Engineer: The target is UPF0235 protein J4N95_00265 from a Chloroflexota bacterium: MRYYRATVRAATAHIATGAGLEARIRVRLTPRSARNEITGWRDGLLRVRVTAPPVDGKANAALEQLVANTLGVRKSAVSVVSGARGREKTITIEGYSKDEVHDLLGRADT

The starting nanobody, numbered sequentially along its chain, is: DVQLQASGGGSVQAGGSLRLSCVASQNISRFASMGWYRQVPGSQRERVALIINGRIKYAGSVEGRFTISRDNAKNSIYLQMNNLKPEDSAVYYCRAVQGEVYWGQGTQVTVSS

The two are predicted to dock like this:
Amino acid sequence: MRYYRATVRAATAHIATGAGLEARIRVRLTPRSARNEITGWRDGLLRVRVTAPPVDGKANAALEQLVANTLGVRKSAVSVVSGARGREKTITIEGYSKDEVHDLLGRADT
Amino acid sequence: DVQLQASGGGSVQAGGSLRLSCVASQNISRFASMGWYRQVPGSQRERVALIINGRIKYAGSVEGRFTISRDNAKNSIYLQMNNLKPEDSAVYYCRAVQGEVYWGQGTQVTVSS
């Protein structure tokens, strides 16, 4: 878990707010695609394509890296926490709320 | 490490305006995202406005009233807040992301009806 520090100016000189925002979202992952791409939300699932094959955790690692890059966080802030062998997965994302992730990873025209 | 210094909060009547500023200790062009969040006591921080990967995103409750901007030469972002409402009252935080998430000091905004 990554810790964040914040300072509240009123009332106290410094308040460190600990573990920040975290999102838990469902993903439909398509491996062996032509490119790495987050294609948007459908049926409550984030649809993601990766070039990596679905072997030895490579597709999961590519998913984690693509989401992390898109949001600007370290890869370790994005983790596959269930569905490691299936196409539908649950991931956690540190640093953003679920509503933010939904808004930020959506396609601009959707 | 990145240091973020937020300022510009204050008290204002409903319908008024305030401009928040956030100065970073390093070149803001390096951040994947930078923006403004707010928090009322007892609630989670919520996104107000964000610049991420060249796109600007606003919370629906502030769209059309608030404008985020940046000035790379001054390593600063701004939040122009117009037509303020009592429900905009909160501590406002500047946030930046580049691998790690960095938070600035809060600046209090109080809007009286």
């Amino acid at each position: 878990m990554r810790y964040y520090r914040a300072t509240v100016r009123a009332a106290t000189a410094h308040i460190a707010t600990g573990a920040g925002l975290e999102a838990r979202i469902r993903v439909r992952l398509t491996p062996r695609s032509a490119r790495n791409e987050i294609t948007g939300w459908r049926d409550g699932l984030l649809r993601v394509r990766v070039t990596a094959p679905p072997v030895d955790g490579k597709a999961n690692a590519a998913l984690e890296q693509l989401v992390a890059n898109t949001l600007g966080v370290r890869k370790s802030a994005v983790s596959v926490v269930s569905g490691a062998r299936g196409r539908e997965k649950t991931i956690t994302i540190e640093g953003y709320s679920k509503d933010e992730v939904h808004d930020l990873l959506g396609r601009a025209d959707t | 490490d990145v240091q973020l210094q937020a300022s510009g909060g204050g008290s204002v009547q409903a319908g008024g305006s305030l401009r928040l500023s956030c100065v970073a200790s390093q070149n803001i062009s390096r951040f994947a995202s930078m923006g403004w969040y707010r928090q009322v006591p007892g609630s989670q921080r919520e996104r107000v406005a964000l610049i991420i990967n060249g796109r600007i995103k606003y919370a629906g409750s502030v769209e059309g009233r608030f404008t985020i901007s940046r000035d790379n030469a001054k390593n600063s972002i701004y939040l122009q807040m117009n037509n303020l409402k009592p429900e905009d009252s909160a501590v406002y935080y500047c946030r930046a992301v580049q691998g790690e998430v960095y938070w600035g000091q809060g600046t209090q905004v109080t809007v009286s009806s």

Analyst: Every structure and outcome here is a computed prediction, with no laboratory measurement behind it.

Engineer: What does A32H/G99E do, in the binder's CDR1 and CDR3?

Analyst: It ranks lower than the starting design, which remains the baseline. Binder A32 rests against target G72, while binder G99 makes backbone hydrogen bonds with target G72 and R74. Larger side chains may crowd this close approach, but the candidate has no reliable pose, and neither mutation can be blamed alone.

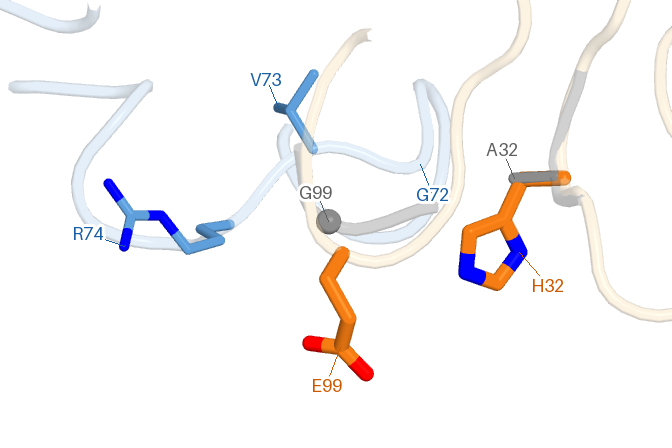
A32H/G99E on the earlier pose near target G72, V73 and R74, with old side chains gray, new ones orange and target residues blue. The close-ups each come from a single predicted structure, whose polar contacts are dashed; the text follows the consensus of the predictions, so the two can differ.

Engineer: How about I52E/V97W, in CDR2 and CDR3?

Analyst: Predicted binding is greatly reduced. Binder I52 lies against target L71 and L104, and binder V97 against target G72 and V73. The new contacts are uncertain. A charge beside two leucines could be costly, as could a bulky indole where valine fits.

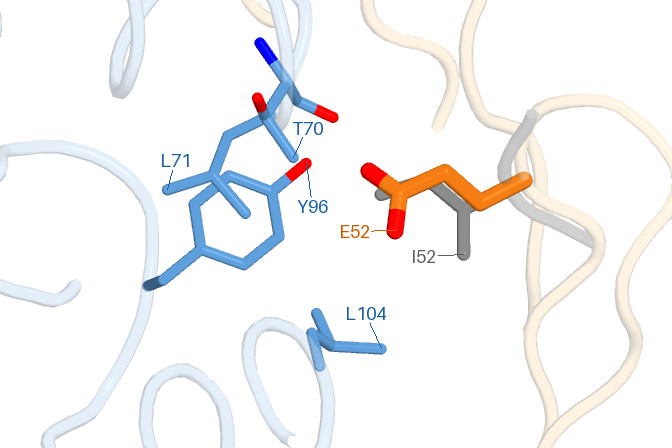
I52E laid onto the earlier pose, near target L71 and L104.

Engineer: And R55Y, in CDR2?

Analyst: That candidate ranks lower. Binder R55 only grazes target L104 and G106, whereas the tyrosine leans on target R107. The pose shifts, and binder R45 and W103 meet target A19. These added contacts do not explain the decline.

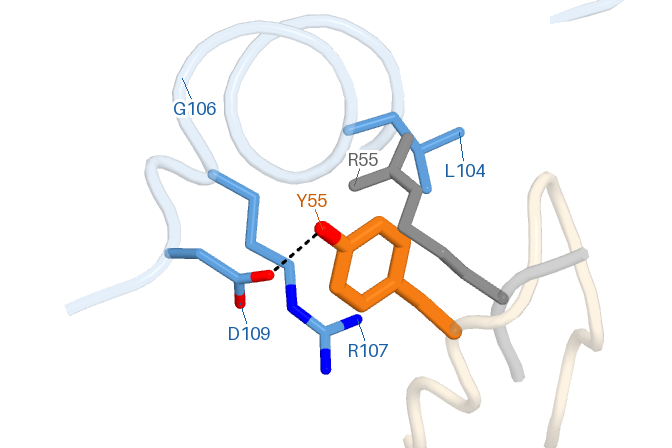
R55Y beside target L104, G106 and R107.

Engineer: What happens with S33I/N53S, in CDR1 and CDR2?

Analyst: The pair is predicted to be strongly deleterious. Binder S33 just brushes target Y96, and binder N53 hydrogen-bonds to the backbone of target T70. Isoleucine may be too bulky, or serine too short to keep that bond, but there is no dependable pose to tell us.

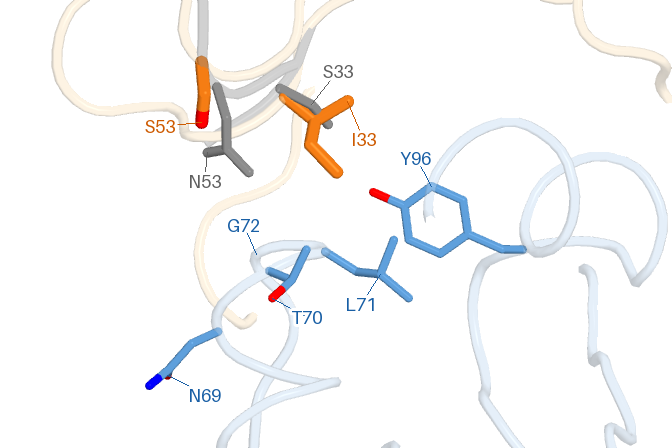
S33I/N53S on the earlier pose, near target T70 and Y96.

Engineer: How does L50Y fare, in CDR2?

Analyst: It is expected to be a weaker binder. Binder L50 makes a hydrophobic contact with target L104, and with tyrosine the binder cannot be placed confidently. A long, rigid ring with a polar tip may fit this spot less well than leucine.

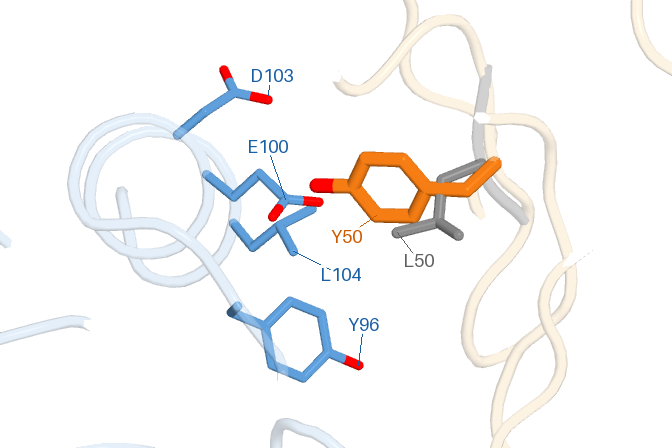
L50Y on the earlier pose, near target Y96, E100, D103 and L104.

Engineer: What about phenylalanine there, as part of S33D/L50F?

Analyst: This ranks far lower. With no trustworthy pose, the fate of the contacts with target Y96 and L104 is unknown. Both rings tried at binder position 50 accompany a decline, which hints at a shape problem, though the new charge at 33 could also contribute.

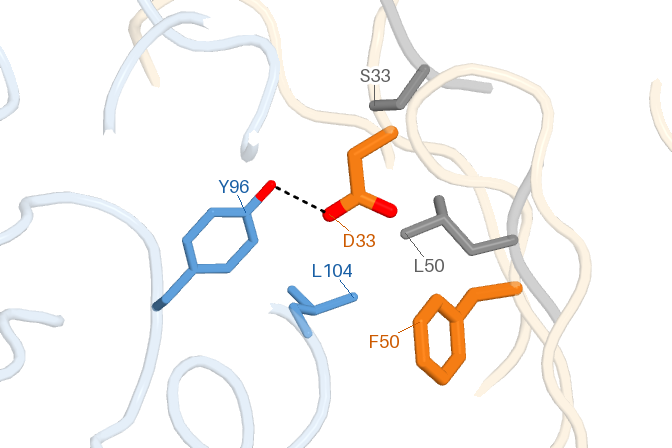
S33D/L50F with target Y96 and L104.

Engineer: What does the binder's E100D do, in CDR3?

Analyst: Predicted binding is improved, and E100D joins the baseline. The glutamate both lies along target R74 and forms a salt bridge with it. Aspartate keeps the bridge without that packing, and the pose shifts. Being one methylene shorter, it may let the loop settle better while preserving the charge pair.

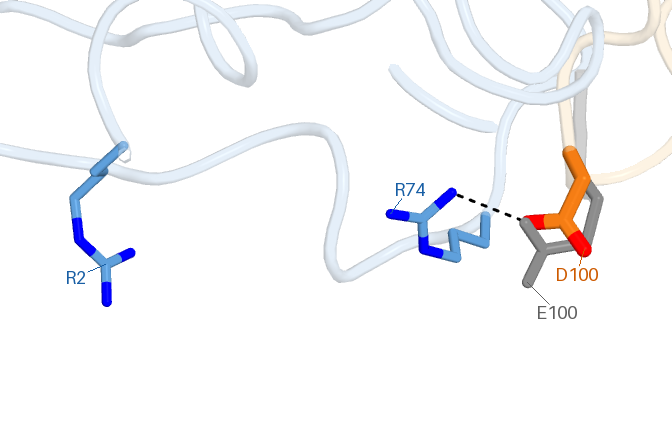
Binder E100D with target R2 and R74.

Engineer: On that baseline, how does L50N/G99E do, in CDR2 and CDR3?

Analyst: It is predicted to diminish binding sharply. Asparagine replaces the leucine facing target L104 with a polar group, and glutamate replaces the glycine bonded to the backbone of target G72 and R74. No reliable pose emerges. Either change could be harmful, and G99E again comes with a partner, so its own effect is unresolved.

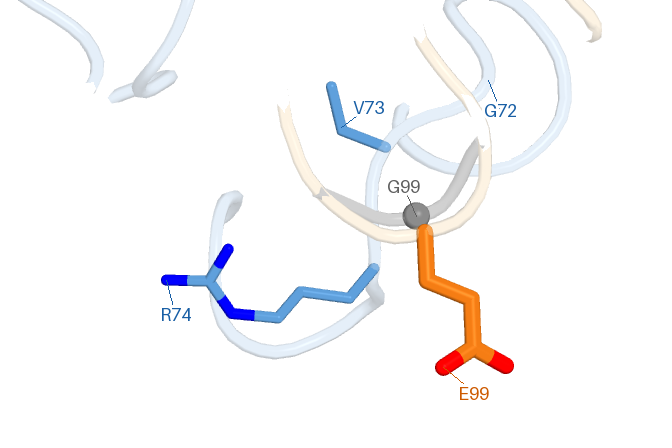
G99E on the earlier pose, beside target G72, V73 and R74.

Engineer: And R95L, in CDR3?

Analyst: That is expected to be a much weaker binder. In the baseline, binder R95 hydrogen-bonds to the backbone of target G95, packs against target Y96 and forms a salt bridge with target E100. Leucine can supply neither polar interaction, which may be why the candidate has no well-defined pose.

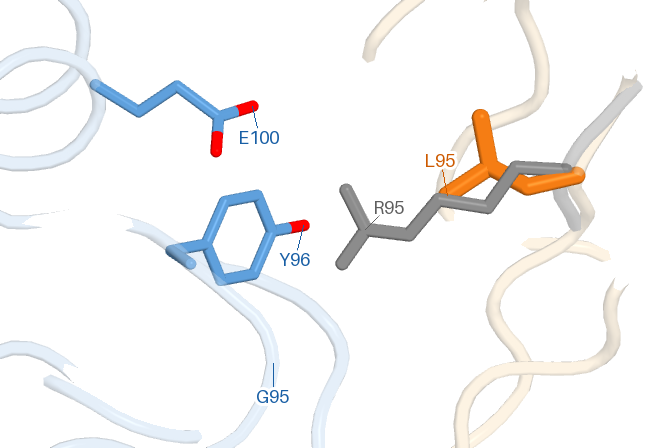
R95L on the earlier pose, near target G95, Y96 and E100.

Engineer: What comes of K57F, in CDR2?

Analyst: It ranks higher and is carried forward with E100D. In the preceding baseline, binder K57 only skims target D103 and L104. Phenylalanine packs against target L104 and R107, the pose shifts, and binder R45 reaches target A19. The ring probably covers this leucine patch better than a flexible, charged lysine.

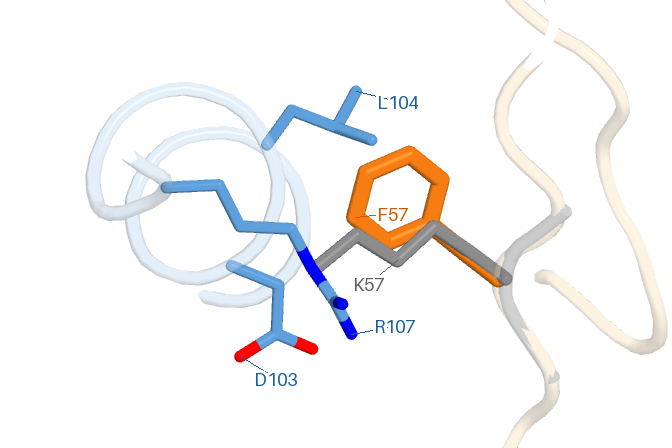
K57F near target D103, L104 and R107, with the old binder laid onto the new pose.

Engineer: How about N53R/V101I, in CDR2 and CDR3?

Analyst: The pair is predicted to boost binding, so both enter the baseline. As the pose shifts, the hydrogen bond from binder position 53 moves from the backbone of target T70 to that of N69. Binder V101 hardly reaches target G95, whereas isoleucine sits against target V73 and G95. Its extra carbon may fill a gap, but this candidate cannot divide the credit.

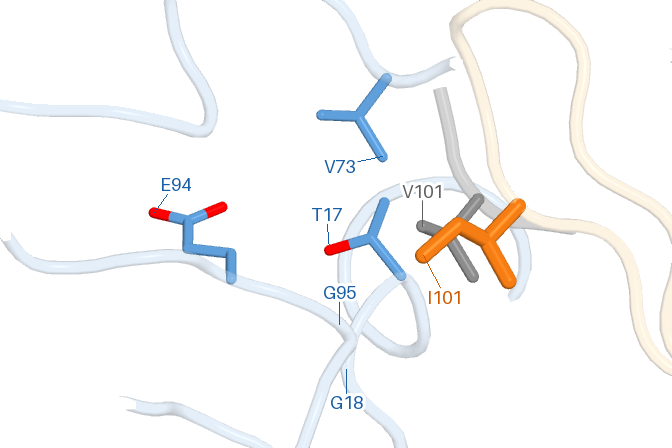
V101I near target V73, E94 and G95.

Engineer: What does I52F do, in CDR2?

Analyst: Predicted binding is essentially unchanged, and the baseline keeps isoleucine. Binder I52 now contacts target L71, and phenylalanine reaches L104 as well. Binder R53 gains a bond to the target T70 backbone and binder D100 packs against target R74, but binder V97 loses target V73. The gains and the loss may offset each other.

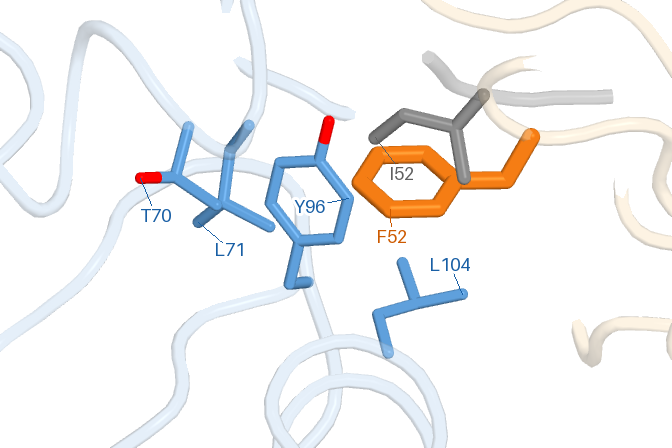
I52F among target T70, L71, Y96 and L104.

Engineer: And R55Y on the present baseline?

Analyst: It is predicted to be deleterious here too. Binder R55 now rests on target A108, while tyrosine finds no consistent partner in a shifted pose. That loss might matter, although tyrosine also ranks lower where it gains contacts, so packing alone does not explain the preference for arginine.

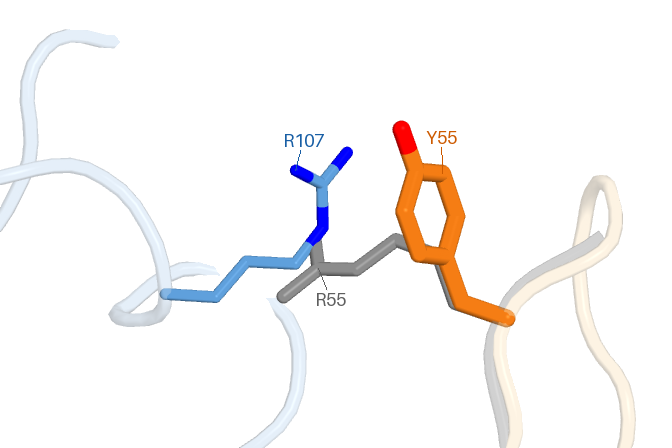
R55Y near target R107, with the old binder laid onto the new pose.

Engineer: How does R53F fare, in CDR2?

Analyst: It is predicted to be about neutral, so arginine stays. The hydrogen bond to the target N69 backbone gives way to ring packing against target T70 and G72, and binder V97 loses its contact with G72. This position seems able to trade a polar bond for surface contact.

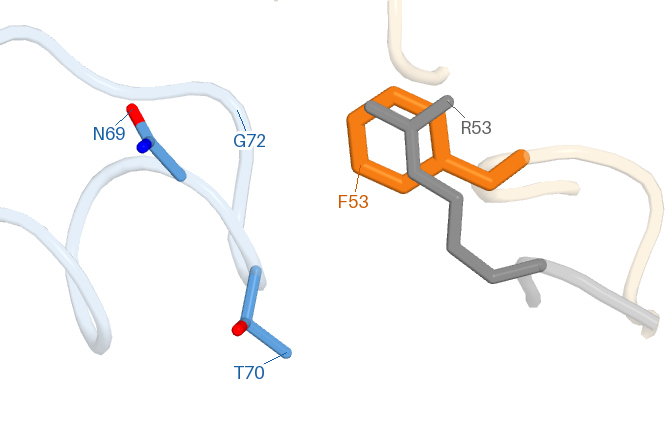
R53F beside target N69, T70 and G72.

Engineer: What about R95I, in CDR3?

Analyst: It ranks far lower. Arginine's bond to the target G95 backbone and its packing against target Y96 disappear, isoleucine holds no steady contact, and the binder adopts a different pose. As with leucine, a shorter hydrophobic side chain appears unable to replace arginine's reach and hydrogen bonding.

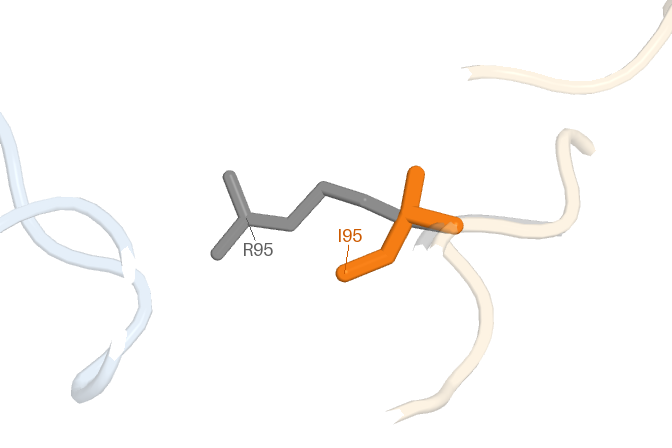
R95I with the old binder laid onto the new pose and no target residue close enough to draw.

Engineer: And Q98L/I101V, both in CDR3?

Analyst: Predicted binding is reduced. Binder position 98 only grazes target G72 with either side chain. Valine at 101 gives up target V73 and scarcely meets G95, although binder I52 gains target L104. The contacts point toward the shorter side chain at 101 as the cause, but Q98L cannot be excluded.

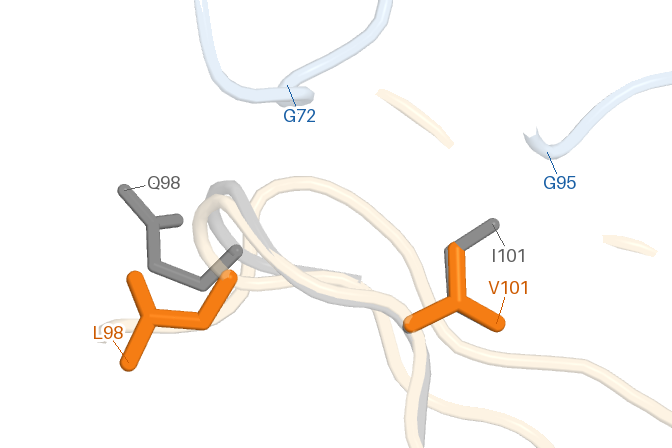
Q98L/I101V near target G72 and G95, with the old binder laid onto the new pose.

Engineer: What happens with I52L/R95G, in CDR2 and CDR3?

Analyst: The combination is predicted to be strongly deleterious. Leucine at 52 keeps target L71 and adds L104, but glycine loses arginine's hold on target G95 and Y96. The pose shifts, binder Y37 loses its hydrogen bond and packing with target E100, and binder Q44 leaves target L21. Given the single mutations at 95, removing arginine is the likelier cause.

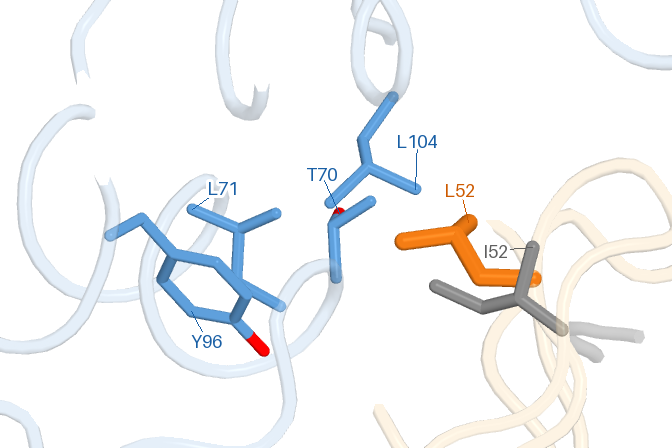
I52L near target L71, Y96 and L104.

Engineer: How does I101D do, in CDR3?

Analyst: It is expected to be a far weaker binder. Binder I101 nestles against target V73 and G95, and with aspartate the placement becomes uncertain. Pressing a carboxylate onto that patch would probably strip away its water with little compensation.

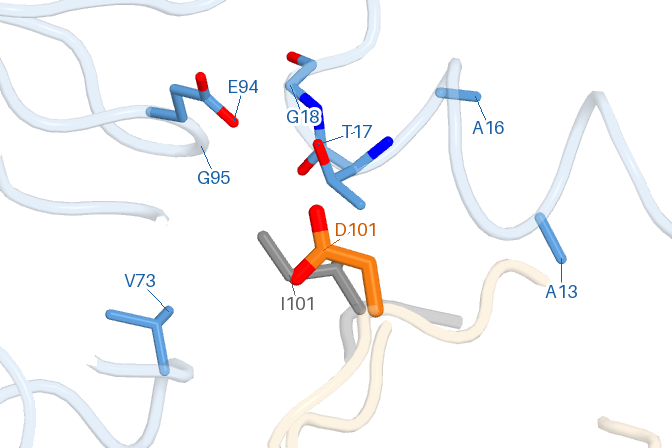
I101D on the earlier pose, near target V73, E94 and G95.

Engineer: Which design is best overall?

Analyst: The one carrying N53R/K57F/E100D/V101I, which ranks far higher than the start and has a confidently predicted interface: DVQLQASGGGSVQAGGSLRLSCVASQNISRFASMGWYRQVPGSQRERVALIIRGRIFYAGSVEGRFTISRDNAKNSIYLQMNNLKPEDSAVYYCRAVQGDIYWGQGTQVTVSS

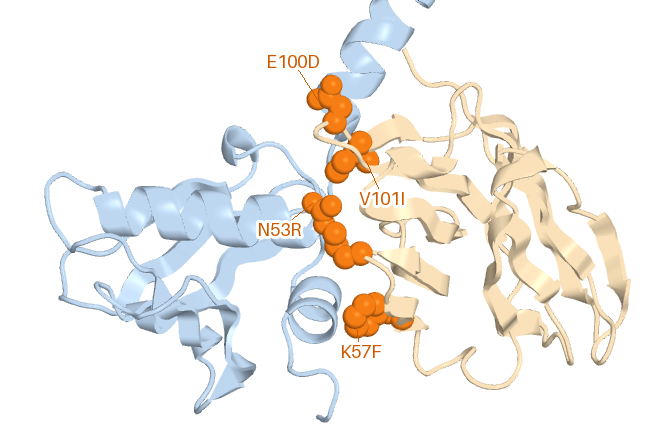
The whole final complex, with the target pale blue, the binder pale orange and the N53R/K57F/E100D/V101I side chains as orange spheres.

Engineer: What does this target want from a binder?

Analyst: In CDR3, the predictions favor arginine at 95 to reach target G95 and Y96, aspartate at 100 to pair with target R74, and a hydrophobic isoleucine at 101 against target V73 and G95. Binder V97 and G99 fit closely along the target loop from G72 to R74, though neither is changed alone.

In CDR2, they favor nonpolar side chains around target L71 and L104: leucine at 50, isoleucine or phenylalanine at 52, and phenylalanine at 57. Binder position 53 accepts arginine or phenylalanine, while 55 prefers arginine to tyrosine. The framework adds modelled contacts that no mutation tests directly: binder Y37 and R47 with target E100, R47 with target D103, and binder Q44 and W103 with the target loop from A19 to L21.

The predictions argue most strongly against replacing binder R95 with a nonpolar residue or putting aspartate at 101, and they also disfavor tyrosine at 50. With less certainty, because the evidence comes from paired mutations, they discourage acids at 52 and 99 and larger side chains at 32, 33 and 97.